A tryptophan on a helix of the nucleoside kinase from Ferroacidibacillus organovorans is the landmark of this site, which mixes aromatic side chains with acidic ones. The binder is a helical minibinder of 84 residues. All structures and effects on binding described here are computed, and none is measured in a laboratory.

Target sequence: MIVLNKLPLFIVTGSSGSGKTHVIPELRKLLPEYDVFDVDIIWDGKQDWQVVKNNWFRVARSIAESGRCTVLCGTILPWEAEKYDQFESFSRVYFLNLHCDSDVRRERLIKRGWTEEQVVEYQTFAQWLLDNANSKFDPPMPTIDTSNTPPDEVASAIAGWIQSLVN

Starting design: MKKKKLNKKLTKEEKKRAEELKDKLVRMAKEGGDEEEMEKARNELLEIIGIDRYYEFAYSINFTEEEQFKFLRGGYRFWLRENQ

A model of the two together, with the target as the first chain:
Amino acid sequence: MIVLNKLPLFIVTGSSGSGKTHVIPELRKLLPEYDVFDVDIIWDGKQDWQVVKNNWFRVARSIAESGRCTVLCGTILPWEAEKYDQFESFSRVYFLNLHCDSDVRRERLIKRGWTEEQVVEYQTFAQWLLDNANSKFDPPMPTIDTSNTPPDEVASAIAGWIQSLVN
Amino acid sequence: MKKKKLNKKLTKEEKKRAEELKDKLVRMAKEGGDEEEMEKARNELLEIIGIDRYYEFAYSINFTEEEQFKFLRGGYRFWLRENQ
Repeated sequence: MIVLNKLPLFIVTGSSGSGKTHVIPELRKLLPEYDVFDVDIIWDGKQDWQVVKNNWFRVARSIAESGRCTVLCGTILPWEAEKYDQFESFSRVYFLNLHCDSDVRRERLIKRGWTEEQVVEYQTFAQWLLDNANSKFDPPMPTIDTSNTPPDEVASAIAGWIQSLVN
Repeated sequence: MKKKKLNKKLTKEEKKRAEELKDKLVRMAKEGGDEEEMEKARNELLEIIGIDRYYEFAYSINFTEEEQFKFLRGGYRFWLRENQ
């Protein structure tokens, strides 16, 4: 076994409708040495979500063995990640929250075909996450607003966050 | 104080009751159940464990999107009304 320095893992999380998917193309342009994934690309509607997320950590660990960091975009929360079998294979797992205003989230989720009751439920989770991101987690989970910020500027902020953590 | 303690310590009895309510709600979300019975169980669970532990549990369970919604629906709004 070759002894390797552990690399960090970066998670861009947030409640449904926060804009996680829209930033990915721009983020890839800004971080060509990173591998950026939408966690939903392997979801087939039948799999156990905890198994899918655990497998993403295994993929990221395998990529890290080649010396490359991974950015996972999807609703993965710190207390879930701590239970995954490869969590300790990273030097640190960093979380960033994407957030948007309730009216913007409503518009996005209604276009997705969601009911009003569903929209309200995930608006309330988004608010809880916003209110607790700084105080509940260690390290704190910074929040980037996507309500009125173009995807390229959101991606620039995310890339800046990642760069601040690797130095 | 940089972090607030958001979760109060639960008694042994509260922990036992909370686990019973969690099991009941998960079963009803996955298999179906009376909406009024689910609402009562959800509200009691929230009064025992609070919103933080409620979300931590709901987002740690193997739910489909529909099952998670059935588990969650209306709970946070109830909790806000009772804690404002």

Edited residues belong to the binder, and the partners they touch belong to the target. At the start, binder helix 3 lies against that tryptophan, Trp128, and against Phe125 and Trp79. Helix 4 and the following loop meet the target helix bearing Glu117, Glu121 and Tyr122.

Trial 1 combines L6F, L72M and G74Y. Leu6 has no steady contact, Leu72 rests against Glu121, and the backbone of Gly74 hydrogen-bonds to Glu121. With these edits in place, the binder appears to fall far short of the starting design. No reliable bound arrangement emerges. A bulky ring may disturb the glycine turn, although the edits cannot be separated.

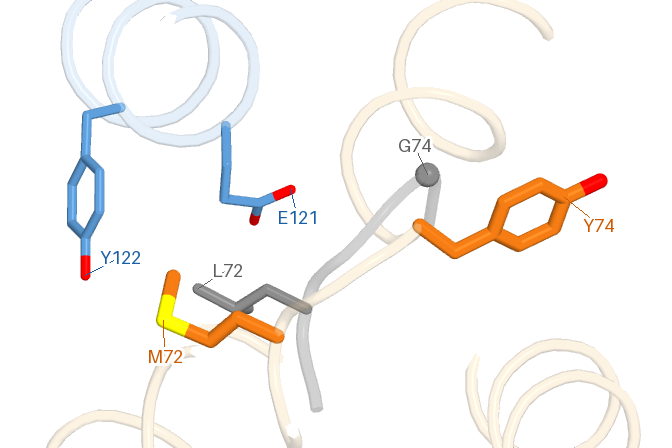
L72M and G74Y near target Glu121 and Tyr122, with old side chains in gray, new ones in orange and target residues in blue. Throughout, dashed lines are the polar contacts of just the one model drawn; the discussion ignores those that don't recur across predictions.

Trial 2 makes N7K in a loop and E47D in helix 2, where neither original residue steadily touches the target. We'd expect binding on par with the starting design, which is kept. The new side chains also stay clear. Elsewhere, binder Phe63 gains a backbone hydrogen bond with Trp49, and binder Glu67 comes close to the like-charged Asp48.

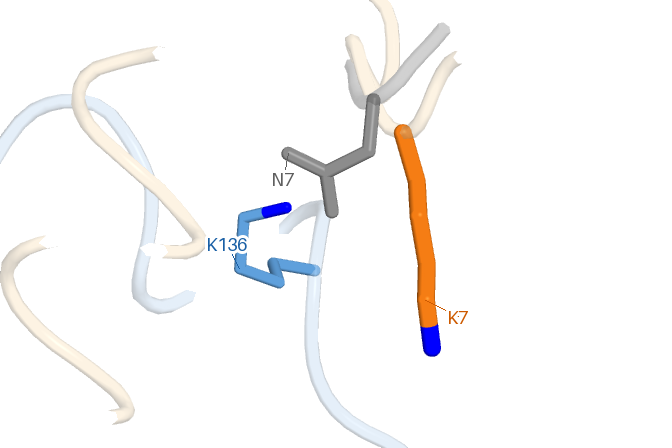
N7K, shown with target Lys136.

Trial 3 brings N7G, E39K and E65N. Of the old residues, only Glu65 in helix 4 has a steady partner, Trp114. The edits render the modelled binder much less sticky toward the target, and its placement becomes uncertain. Shortening Glu65 is a plausible cause, but the other edits could affect the fold.

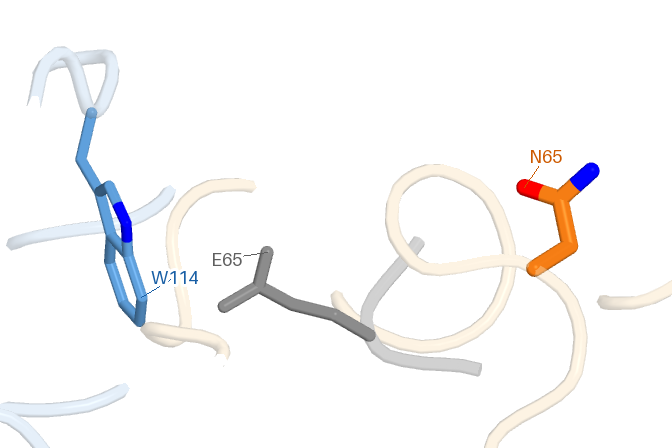
E65N beside target Trp114, with the variant laid onto the earlier design's pose.

Trial 4 introduces Y55F, N62T and Q68F. Tyr55 lies against Phe125 and Trp128, loop residue Asn62 touches Gln50 and hydrogen-bonds to Asp48, and Gln68 hydrogen-bonds to Tyr122. The predicted hold on the target is far looser, with no dependable docking. Both phenylalanines lack the polar groups they replace, so lost hydrogen bonding may contribute.

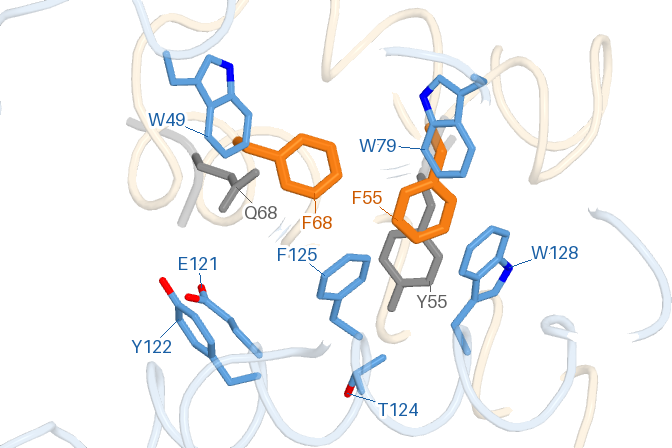
Y55F and Q68F among target residues including Tyr122, Phe125 and Trp128.

Trial 5 tests D52G, E56I and Q68K. Asp52 hydrogen-bonds to Trp128, Glu56 meets Trp79 through packing and a backbone hydrogen bond, and Gln68 engages Tyr122. The edits leave a much weaker binder in the prediction, without a settled position. Glycine removes the side chain facing Trp128 and may loosen helix 3, while lysine cannot accept a hydrogen bond from Tyr122.

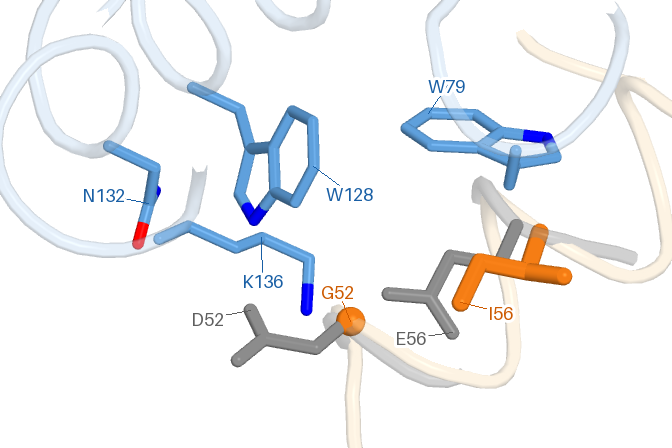
E56I and D52G near target Trp79 and Trp128, with the variant laid onto the earlier design's pose.

Trial 6 pairs S60L with G74A. Ser60 in helix 3 only grazes Gln50, Trp79 and Lys83, while Gly74 offers its backbone to Glu121. The variant appears to underperform the starting design badly, and cannot be placed with confidence. Leucine may crowd the interface, or the turn may need glycine's conformational freedom, a reading that also fits trial 1.

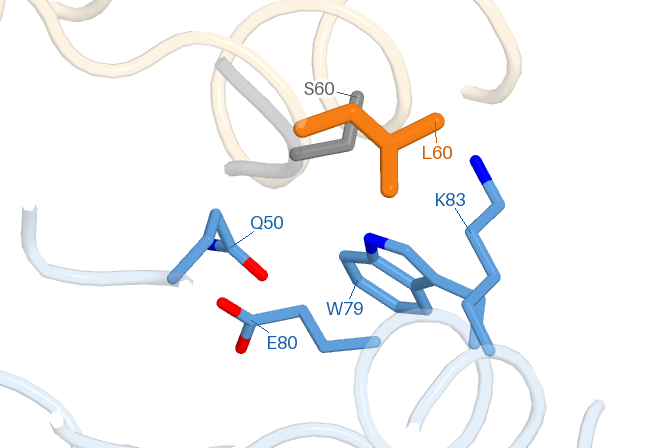
S60L near target Gln50, Trp79 and Lys83, with the variant laid onto the earlier design's pose.

Trial 7 makes N62L and Q68I, replacing the amides that hydrogen-bond to Asp48 and Tyr122. We'd expect far weaker binding than the starting design's. No trustworthy complex results, perhaps because hydrocarbon side chains leave those polar partners unsatisfied.

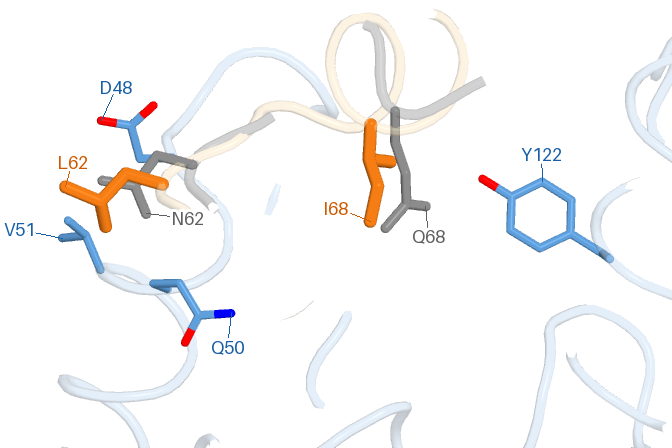
N62L and Q68I near target Asp48, Gln50 and Tyr122.

Trial 8 combines E65I and Y76R. Glu65 rests on Trp114, and Tyr76 in helix 5 on Thr124. The pair renders the binder far less sticky in the prediction, so the starting design stands. Ile65 now meets Trp49 instead, and Arg76 lies against Val120 and Thr124. Binder Tyr55 gains a hydrogen bond to the Phe125 backbone. These contacts do not clearly explain the drop.

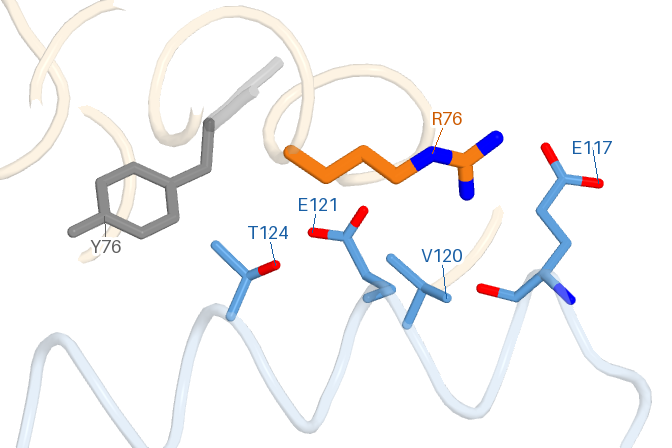
Y76R near target Val120, Glu121 and Thr124.

Trial 9 applies Q68E, G75V and Y76R. Gln68 hydrogen-bonds to Tyr122, Gly75 in helix 5 has no steady partner, and Tyr76 touches Thr124. The predicted hold is far tighter, and this becomes the best design so far. Glu68 keeps the Tyr122 bond. The backbones of Val75 and Arg76 now hydrogen-bond to Glu121, and Arg76 also bonds to Thr124. Binder Leu72 shifts from Glu121 to Tyr122 and Tyr55 bonds to the Phe125 backbone, while Ile51 leaves Trp128 and Asn62 loses its Asp48 bond.

The likely gain is that Glu121 caps the start of helix 5, where free backbone NH groups suit a carboxylate. No single edit can take the credit. Since Y76R also appears in trial 8, either E65I caused that drop or the arginine depends on its companions here.

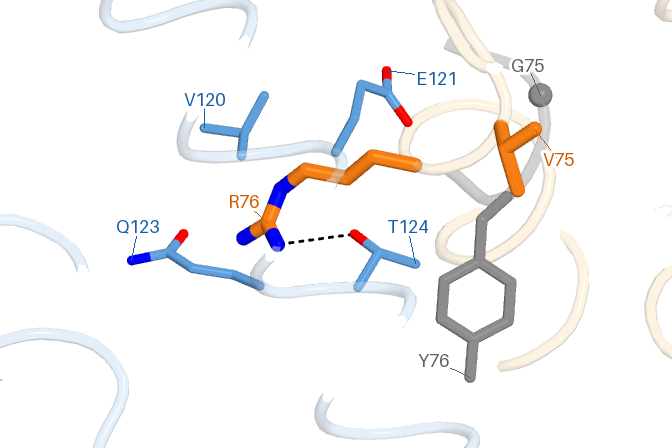
Y76R and G75V near target Val120, Glu121 and Thr124.

Trial 10 tries D52E, F63Y and E68D. Asp52 at this point hydrogen-bonds to Trp128 and forms a salt bridge with Lys136, Phe63 pairs backbones with Trp49, and Glu68 bonds to Tyr122. The edits leave a much weaker predicted binder than the best design so far. Glu52 keeps the salt bridge but loses the Trp128 hydrogen bond, and Asp68 scarcely reaches Tyr122. Tyr63 moves against Asp48, with binder Asn62 taking over the Trp49 pairing. Both acid swaps preserve charge, which suggests that side-chain length matters.

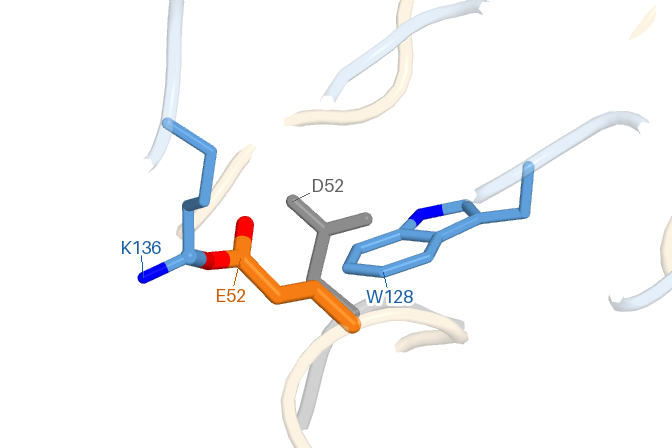
D52E beside target Trp128 and Lys136.

Trial 11 makes E68N and V75S, at residues that bond to Tyr122 and, through the backbone, to Glu121. The binder appears to fall well below the best design so far, and has no credible bound position. Asparagine, like aspartate, may be too short for Tyr122, though the serine could also contribute.

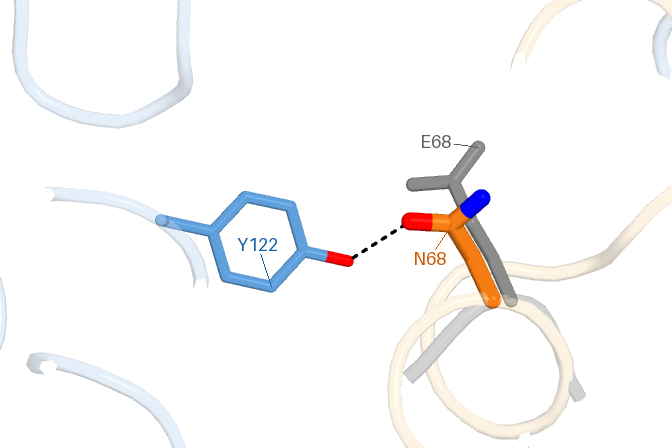
E68N beside target Tyr122.

Trial 12 introduces N43E and I61T. Asn43 in helix 2 has no steady contact, and loop residue Ile61 only brushes Gln50. We'd expect stronger binding than that of the best design so far, and both edits are carried forward. Glu43 stays clear and Thr61 still only brushes Gln50, so the contacts do not explain the gain.

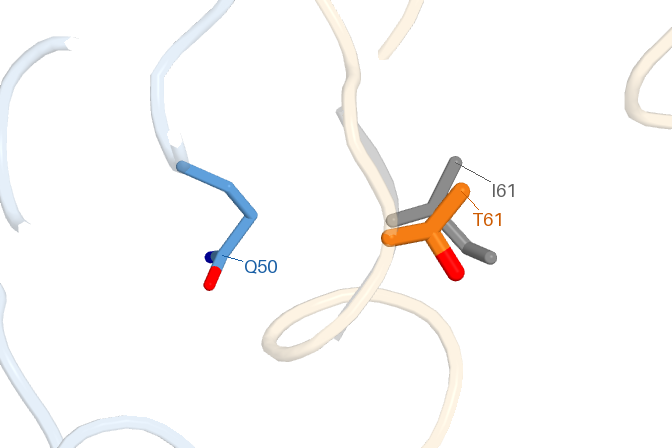
I61T beside target Gln50.

Trial 13 combines F69D, L72A and R76H. Phe69 spans Glu117, Gln118 and Glu121, Leu72 rests on Tyr122, and Arg76 touches Thr124 while its backbone bonds to Glu121. The edits render the modelled binder far less sticky than the best design so far. Asp69 engages only Gln118, Ala72 loses Tyr122, and binder Glu68 loses its bond to that tyrosine. His76 retains the Glu121 bond and hydrogen-bonds to Thr124. Lost packing and an added negative charge among glutamates are the likelier causes.

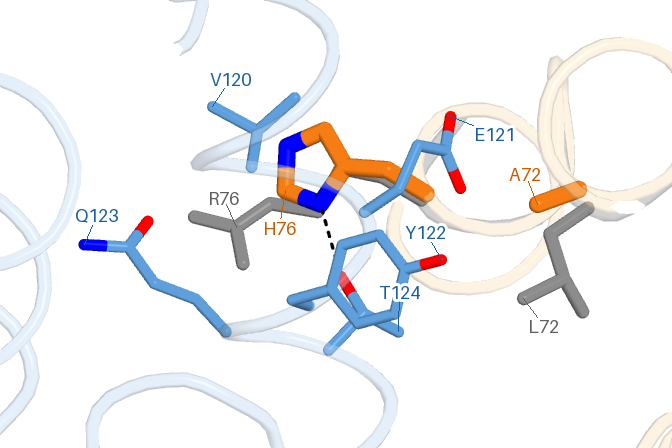
R76H and L72A near target Glu121, Tyr122 and Thr124.

Trial 14 pairs K4E with L72N. Loop residue Lys4 lightly touches Trp128 and Asn132, and Leu72 lies against Tyr122. The predicted hold is looser than that of the best design so far. Glu4 has no steady contact, and Asn72 merely grazes Glu121. Loss of nonpolar packing on Tyr122 may be responsible, though the charge reversal could matter too.

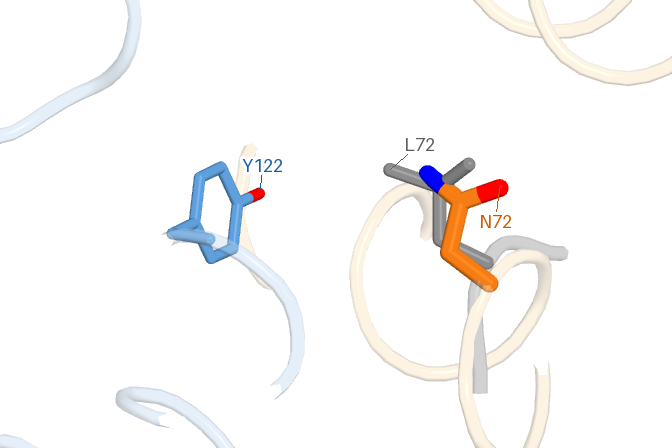
L72N beside target Tyr122.

Trial 15 makes K4E, E56I and L72W, at residues that skim Trp128 and Asn132, engage Trp79, and rest on Tyr122, respectively. The edits leave a far weaker predicted binder than the best design so far. Glu4 again stays clear, and Ile56 keeps the Trp79 contacts. Trp72 spreads over Glu121, Tyr122 and Phe125 and hydrogen-bonds to Tyr122, but binder Arg73 and Arg76 lose their packing on Glu117 and Thr124. The large ring may push these neighbors away, although its effect is not isolated.

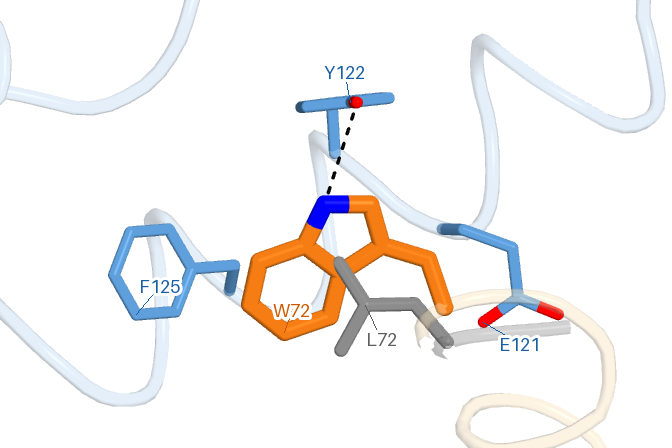
L72W among target Glu121, Tyr122 and Phe125.

The best design overall comes from trial 12 and carries N43E, I61T, Q68E, G75V and Y76R. It is predicted to bind far better than the starting design, with a confidently modelled interface.

Final design: MKKKKLNKKLTKEEKKRAEELKDKLVRMAKEGGDEEEMEKAREELLEIIGIDRYYEFAYSTNFTEEEEFKFLRGVRRFWLRENQ

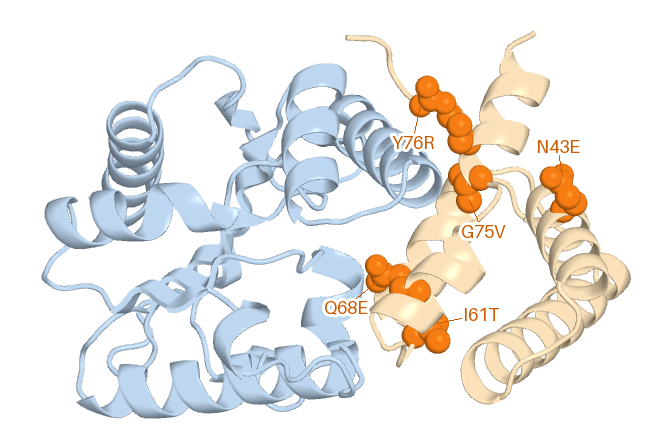
The whole final complex, with the target in pale blue, the binder in pale orange and side chains that differ from the start as orange spheres.

The predictions favor a binder that covers the target's aromatic residues and satisfies the polar groups around them. On helix 3, binder Tyr55 and Tyr59 supply rings against Phe125, Trp128, Trp79 and Leu77, while the short Asp52 hydrogen-bonds to Trp128. Target Tyr122 is best served by an acceptor of glutamate's length at position 68 and a medium nonpolar side chain, leucine, at 72. The backbone of binder Gly74, Val75 and Arg76 cradles Glu121, with Phe69 packed alongside and Arg73 forming a salt bridge with Glu117. At the other edge, binder Asn62 and Phe63 hydrogen-bond to the backbone of Gln50 and Trp49, and Lys30 pairs with Asp48.

The predictions disfavor replacing Gly74, shortening position 68 or making it nonpolar or positive, swapping Leu72 for a small, polar or bulky residue, and putting an acid at 69. Designs that alter Asp52, Asn62 or Glu65 also fare poorly. Because every trial changes several residues, these preferences remain inferences.